Side-chain changes in a minibinder against a bacterial tetraphosphatase

The target is bis(5'-nucleosyl)-tetraphosphatase (asymmetrical) from Pirellulaceae. The site combines one face of a helix with a short helical turn, a strand and the neighboring loops.

Target sequence: MSNRTVVYAAGVLLLTRDEPRKFLLMRHSDRWDLPKGHAEKGEHAYQTALREMEEETGISASEVQLDPGFRYRSTYEVTYRKQPGEVFEKRVTFFLGWIDRPVDIICTEHPESGWIQWHPPHQIQAQAIDPLLQAVAEYLEGSKTEG

Starting minibinder, 71 residues: MTEKEIFKKLVKKYMKYYLSKGGENAIYNLAVIFAEMAKEVGDEYIDIIFEILEKKGREDLIETLKKILKN

Here is the predicted structure of the unmutated complex.
């Protein structure tokens, strides 16, 4: 039984409504990621996700429509340089957001970004990305069969 | 500060933020956020959300929130 400190983070996968459908990834120096970040005190996870989206991409919460039927949670261990020897439990929630079309991304400093064509299954990055994209693909397929 | 007072402050904080952004997406997203908050609390907290929206005259949010909560 472990009494680890929990840290919360949230982010959003952005999909375009137009065709060809695309989704947004952010490039960090050695990996791909989604717009996401740590929760601030008192934030609901949706607020964290939309705030971090705006901070990292310049896309306003008013440009995106959240999909209330989808969320994806993952939990994993992390360490931080400033707290050596301490292991944290990081709980990340990803939401799905819809935007009408790809827009130019305002990246600060070195993060790069890309609108990637949506054609599951994807094999971009087994850790953190591919499982999330698969969950979204299954969600979208399930929504079609109910109509 | 009581749990209900904290909750009311959050509802009003989110209203101020998203309504200042304007547009249909901001209204919809605010309703999505309220619906998610409602899943975490009981019926009396859901009633608090609706009471605040009624006092602010936000029938658009009320209608949207009801639609989302039905699903």
């Amino acid at each position: 039984m472990s009494n680890r400190t929990v840290v919360y983070a949230a982010g959003v996968l952005l999909l375009t409504r137009d065709e060809p459908r695309k989704f947004l990834l952010m490039r960090h120096s050695d990996r791909w990621d989604l717009p996401k970040g740590h929760a601030e005190k008192g934030e609901h996870a949706y607020q964290t996700a939309l705030r971090e989206m705006e901070e990292e991409t310049g896309i306003s919460a008013s440009e995106v429509q959240l999909d209330p039927g989808f969320r994806y949670r993952s939990t994993y261990e992390v360490t931080y340089r400033k707290q050596p020897g301490e292991v944290f439990e990081k709980r990340v929630t990803f939401f799905l957001g819809w935007i009408d079309r790809p827009v130019d991304i305002i990246c600060t400093e070195h993060p790069e970004s890309g609108w990637i064509q949506w054609h599951p299954p994807h094999q971009i990055q087994a850790q953190a990305i591919d499982p999330l994209l698969q969950a979204v693909a299954e969600y979208l397929e399930g929504s079609k069969t109910e109509g | 500060m009581t749990e209900k007072e904290i909750f009311k402050k959050l509802v009003k904080k989110y209203m101020k933020y998203y309504l200042s952004k304007g547009g249909e997406n901001a209204i919809y997203n605010l309703a999505v956020i309220f619906a998610e908050m409602a899943k975490e609390v009981g019926d009396e907290y859901i009633d608090i959300i609706f009471e605040i929206l009624e006092k602010k005259g936000r029938e658009d949010l009320i209608e949207t929130l009801k639609k989302i909560l039905k699903n």

At the start, the binder's first helix places Y14, Y18 and K21 along target H44, Q47, L50 and E54. Its second helix covers target Y46 and much of the stretch from target A61 to P68. All structures and outcomes here are computed predictions, and none is a laboratory measurement. Substitutions are always in the binder, and each mutant is compared with the baseline, the best design up to that point.

1. G22→N and Y28→Q change a loop glycine that grazes target S62 and a second-helix tyrosine resting on target Q65 and P68. The mutant scores far below the baseline and is set aside. No reliable bound arrangement emerges. Losing a ring against proline could be costly, as could losing glycine's flexibility, but the two effects cannot be separated.

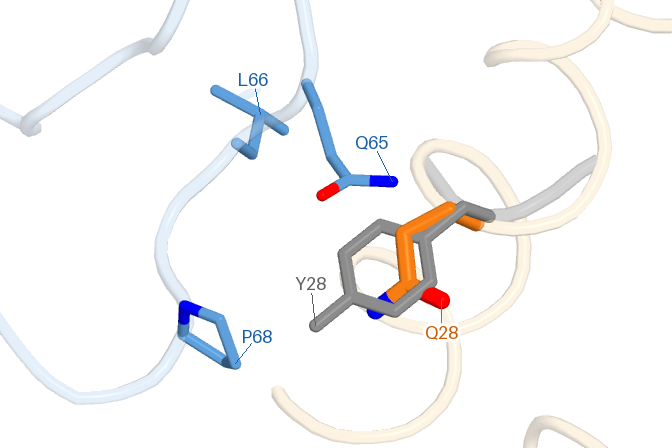
Y28→Q overlaid on the earlier pose, with the old side chain gray, the new one orange, and target Q65, L66 and P68 blue. These views use one predicted model apiece and draw its polar contacts as dashes; the discussion ignores those that don't recur across predictions.

2. N29→R replaces a second-helix asparagine that hydrogen-bonds to the backbone of target A61, V64 and L66. This is expected to reduce affinity sharply, and N29 stays. The binder can no longer be placed with confidence. A compact amide can both donate and accept hydrogen bonds along exposed backbone, whereas arginine's side chain only donates and is probably too long.

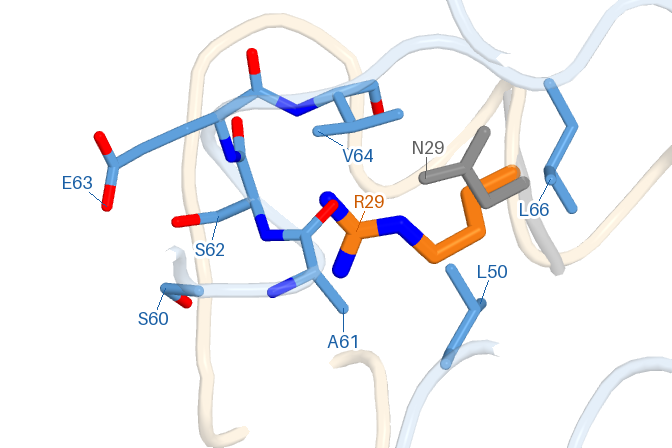
N29→R overlaid on the earlier pose, near target L50, A61, V64 and L66.

3. K21→A and N25→L alter the lysine that forms a salt bridge with target E54 and a second-helix asparagine that bonds to the backbone of target S62, beside target V64 and Q65. The mutant is predicted to bind much more weakly and is dropped. Its position on the target is uncertain. Neither new side chain can make polar bonds, so either loss may contribute.

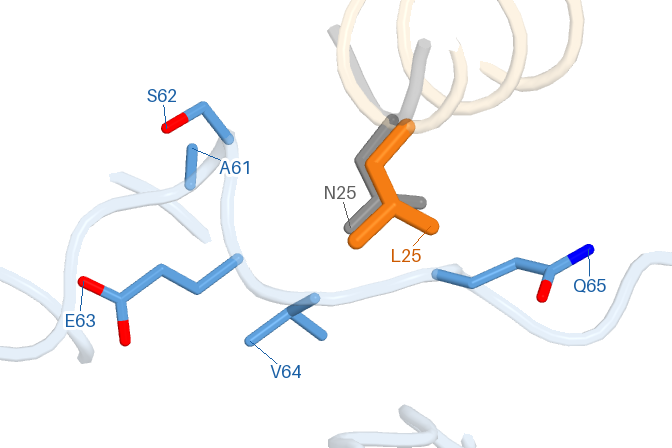
N25→L beside target residues A61 through Q65.

4. G23→S adds a side chain at a loop position with no consistent target contact. The substitution is expected to help and joins the baseline. Serine sits against target S62 and hydrogen-bonds to its backbone, while binder K21 loses its salt bridge and binder N25 loses contact with target Q65. Anchoring the loop with a small hydroxyl apparently outweighs those losses.

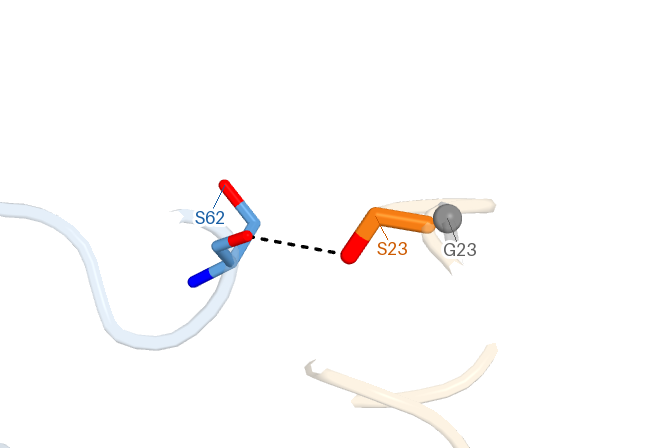
G23→S next to target S62.

5. K21→E reverses a charge that now only brushes target S60 and S62, and Y28→F removes the hydroxyl from the ring on target Q65 and P68. The pair is computed to be unfavorable and is not kept. Phenylalanine retains the ring's contacts and glutamate skims target S62, so the contacts offer little explanation. Repulsion from target E54 is one possibility.

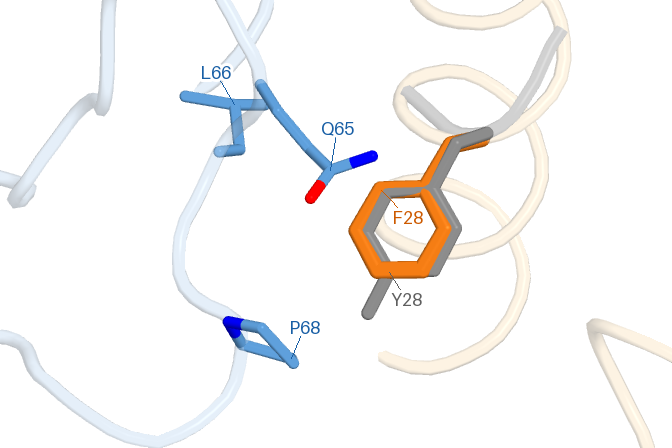
Y28→F with target Q65, L66 and P68.

6. N29→R is now tried with S23 present, again replacing the amide bonded to the backbone of target A61, V64 and L66. It scores far below the baseline, which stands. No dependable complex is predicted, suggesting that the added loop contact cannot compensate for losing this asparagine.

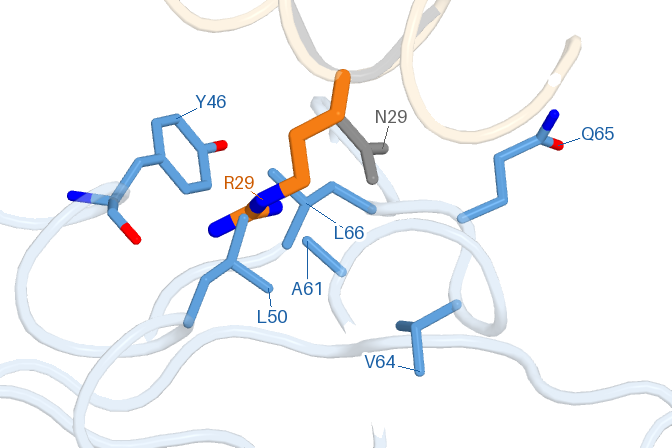
N29→R superimposed on the earlier pose, among target Y46, A61, V64 and L66.

7. L10→Y and Y14→N both lie in the first helix. The leucine scarcely reaches target G42, while the tyrosine bonds to the backbone of target H44 and leans on target Q47. Together they are expected to hurt badly, and neither is retained. The binding geometry becomes uncertain. Asparagine may be too short to stand in for tyrosine, though added bulk at position 10 could also matter.

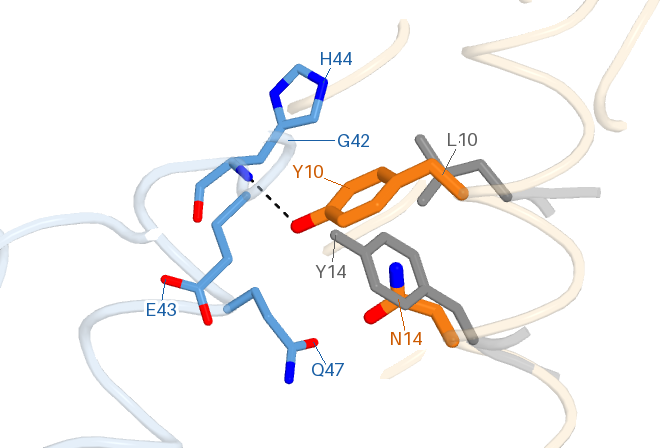
Y14→N and L10→Y near target G42, E43, H44 and Q47.

8. Y18→H shrinks a ring that hydrogen-bonds to target Q47 and lies against it and target L50, while F34→L changes a second-helix residue with no lasting target contact. The mutant is predicted to bind more tightly and becomes the baseline. Histidine keeps the hydrogen bond but not the packing, and binder N25 stops packing against target S62. Binder Y17 now meets target Q47 and bonds to target E54, and binder K21 regains its salt bridge. The helix may have shifted, through either substitution.

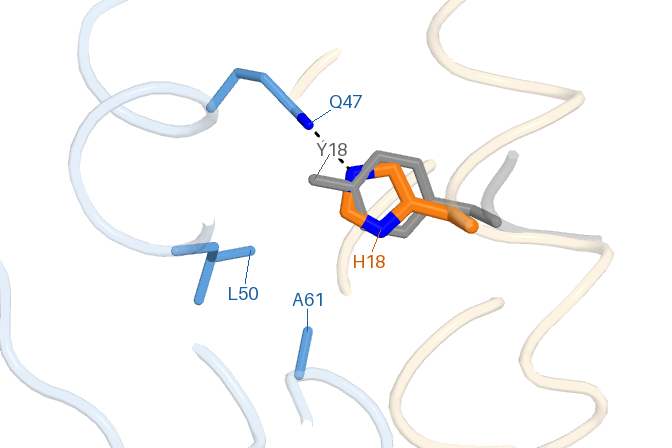
Y18→H with target Q47, L50 and A61.

9. I6→E in the first helix and G57→K in a loop introduce charges at positions that do not engage the target. The mutant scores above the baseline, and both are carried forward. Neither new residue makes steady contact, so the interface does not explain the gain. An effect on the binder's own fold or surface is possible.

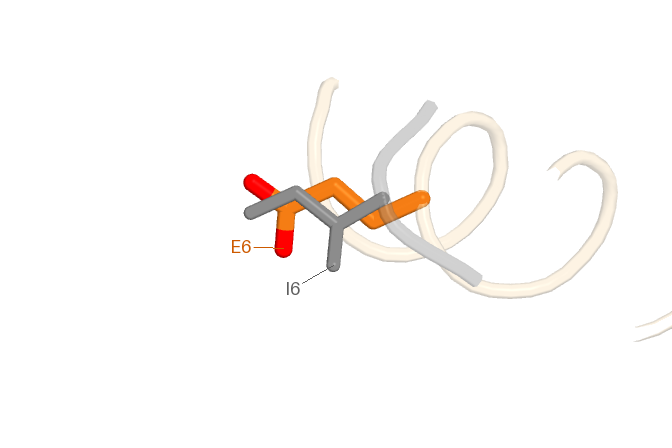
I6→E, with no target residue near enough to be shown.

10. Y14→E and Y28→N replace the tyrosine on target H44 and Q47 and the one on target Q65 and P68. This is computed to be strongly unfavorable, so both tyrosines stay. The mutant has no trustworthy placement. Smaller polar side chains probably cannot cover the surfaces these rings occupy, though each position's share is unknown.

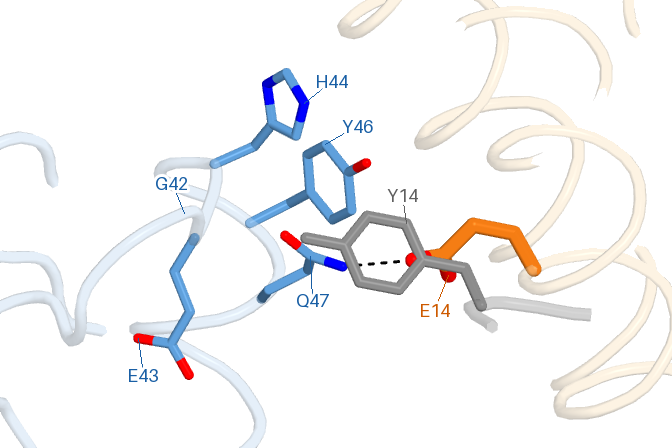
Y14→E near target G42, E43, H44, Y46 and Q47.

11. E36→A trims a second-helix glutamate that lies against target H44 and Y46 and forms a salt bridge with target R71. It is expected to enhance affinity and is adopted. Alanine keeps only the contact with target Y46. The salt bridge may not have repaid the cost of partly burying a charge, and alanine also suits a helix well.

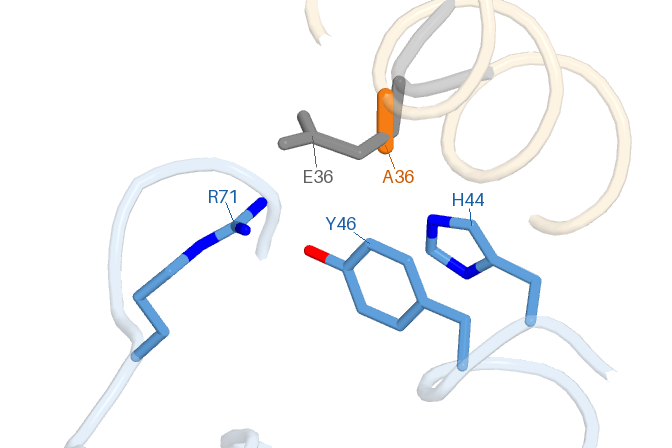
E36→A with target H44, Y46 and R71.

12. Y17→E changes a first-helix residue touching target Q47 and E54, and N25→Y changes the amide at target S62 and V64. The mutant scores about level with the baseline, which is retained. Glutamate bonds to target Q47. The new tyrosine gives up the backbone bond but spreads over target S62 through Q65 and bonds to target D100, while binder A26 meets target S62. Gains and losses seem to cancel.

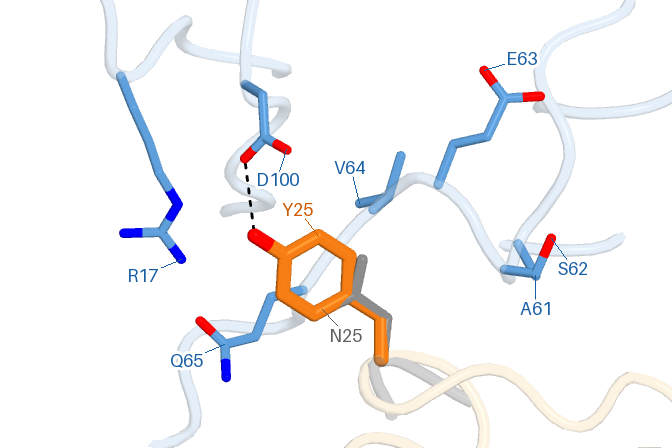
N25→Y with target R17, A61 through Q65, and D100.

13. Y28→V puts a short, branched side chain in place of the ring on target Q65 and P68. It is expected to reduce affinity and is discarded. Valine reaches target Q65 but not P68, and binder N25 gains a hydrogen bond to target Q65. Less surface coverage, or valine's poorer fit in a helix, may account for the decline.

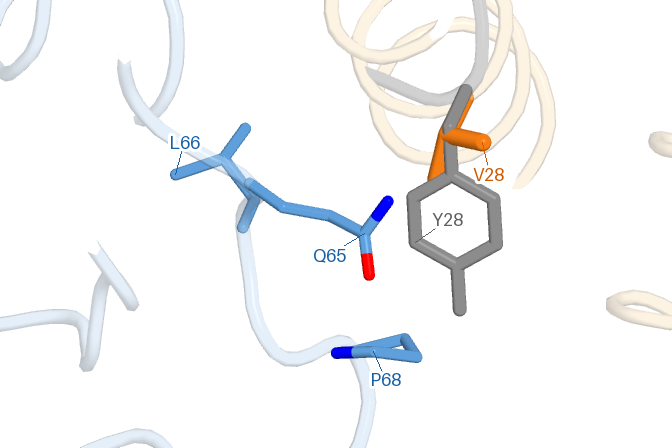
Y28→V beside target Q65, L66 and P68.

14. H18→Y restores tyrosine where histidine bonds to target Q47, and F50→I changes a third-helix residue without stable target contact. The mutant scores above the baseline and replaces it. Tyrosine keeps the bond and again covers target Q47 and L50. Binder S23 gains a bond to target S62 and binder I68 meets target P68, while binder Y17 and K21 lose their contacts with target Q47 and E54. The larger ring may help, but so may repacking around position 50.

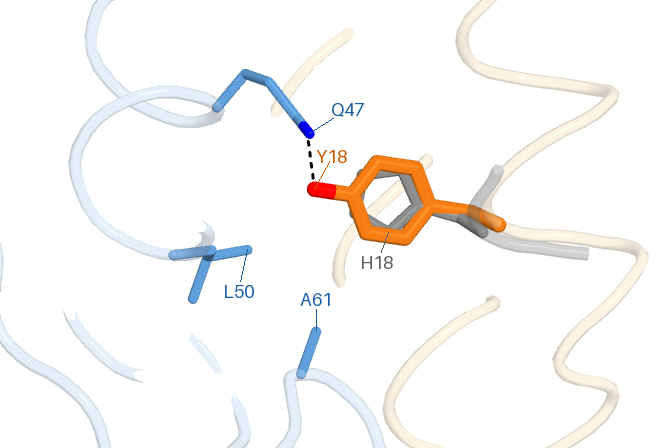
H18→Y with target Q47, L50 and A61.

15. L10→E alters the leucine at the fringe of target G42, and E40→A removes a second-helix glutamate that touches and hydrogen-bonds to target H44. The mutant is predicted to bind more weakly, leaving the baseline unchanged. Position 10 remains marginal, and alanine makes no steady contact. The lost bond to histidine is a plausible cause, though it is not tested alone.

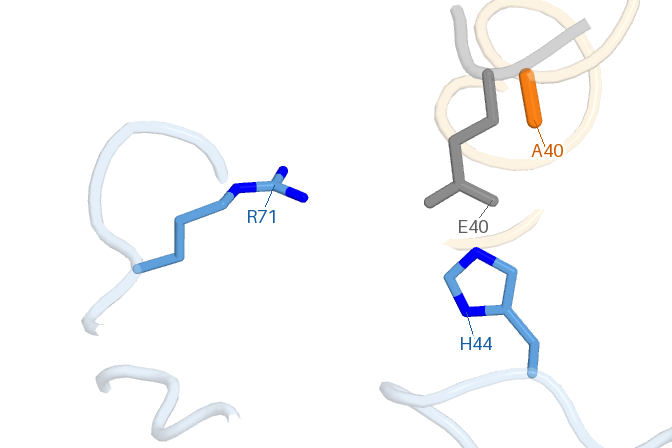
E40→A near target H44 and R71.

16. Y28→V and N29→W replace the ring now resting on target Q65 alone and the amide bonded to the backbone of target A61, V64 and L66. The pair is expected to hurt severely and is rejected. No convincing complex forms in the prediction. Since valine alone was less damaging on an earlier baseline, bulky tryptophan probably adds much of the harm.

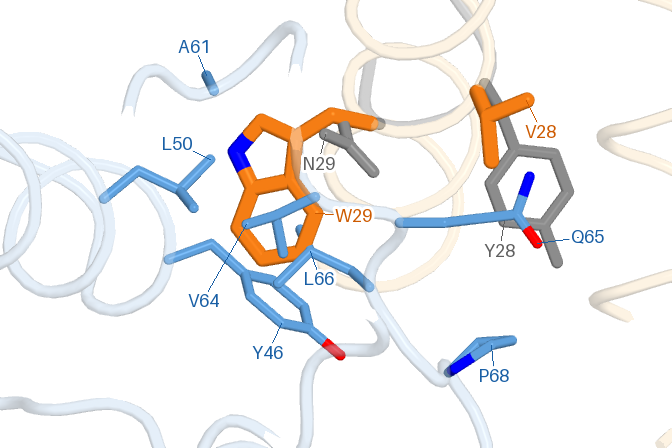
N29→W and Y28→V overlaid on the earlier pose, near target A61, V64, Q65, L66 and P68.

17. Y14→R replaces the ring on target H44 and Q47, and S23→N enlarges the serine bonded to target S62. The mutant scores below the baseline and is not kept. Arginine still lies on target H44 and Q47, but bonds to Q47 and the backbone of target G42 instead of that of H44. Asparagine bonds to the backbone of target S62. Binder Y18 loses its bond to target Q47 and its contact with target L50, and binder N29 loses its bond to target A61, suggesting that the new contacts displace useful ones.

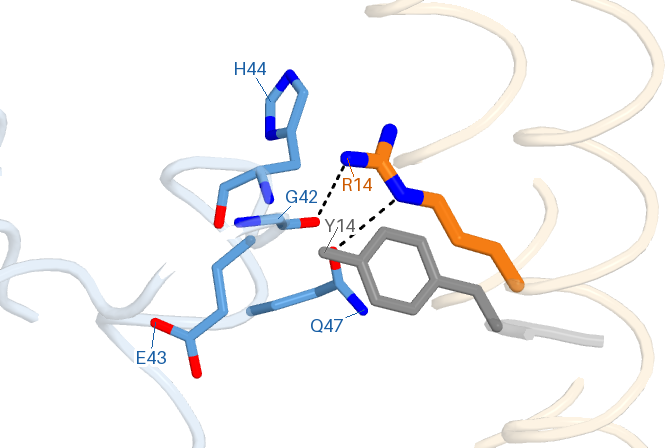
Y14→R with target G42, E43, H44 and Q47.

The best design overall is mutant 14, which scores far above the start and has a confidently predicted interface. It carries I6→E, G23→S, F34→L, E36→A, F50→I and G57→K, with position 18 back to tyrosine.

Final sequence: MTEKEEFKKLVKKYMKYYLSKGSENAIYNLAVILAAMAKEVGDEYIDIIIEILEKKKREDLIETLKKILKN

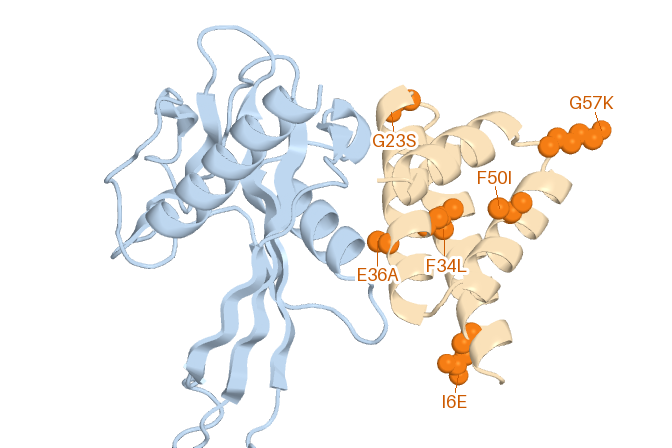
The final complex, with the target pale blue, the binder pale orange and the side chains that differ from the start as orange spheres.

For this target, the predictions most clearly favor asparagine at binder position 29, facing the backbone of target A61, V64 and L66. They also favor serine at 23 against target S62 and alanine at 36, which joins binder V32 and I33 on target Y46. Tyrosine is preferred at 28 beside target Q65 and, judging from paired substitutions, at 14 on target H44 and Q47, with glutamate at 40 bonding to target H44. Position 18 accommodates tyrosine or histidine bonded to target Q47, and position 25 appears to suit a side chain that can hydrogen-bond.

The predictions argue against bulky residues at 29 and against giving up the tyrosines at 14 and 28. They give little reason to preserve the salt bridges to target E54 and R71, favoring instead close packing and well-placed hydrogen bonds to the target's backbone.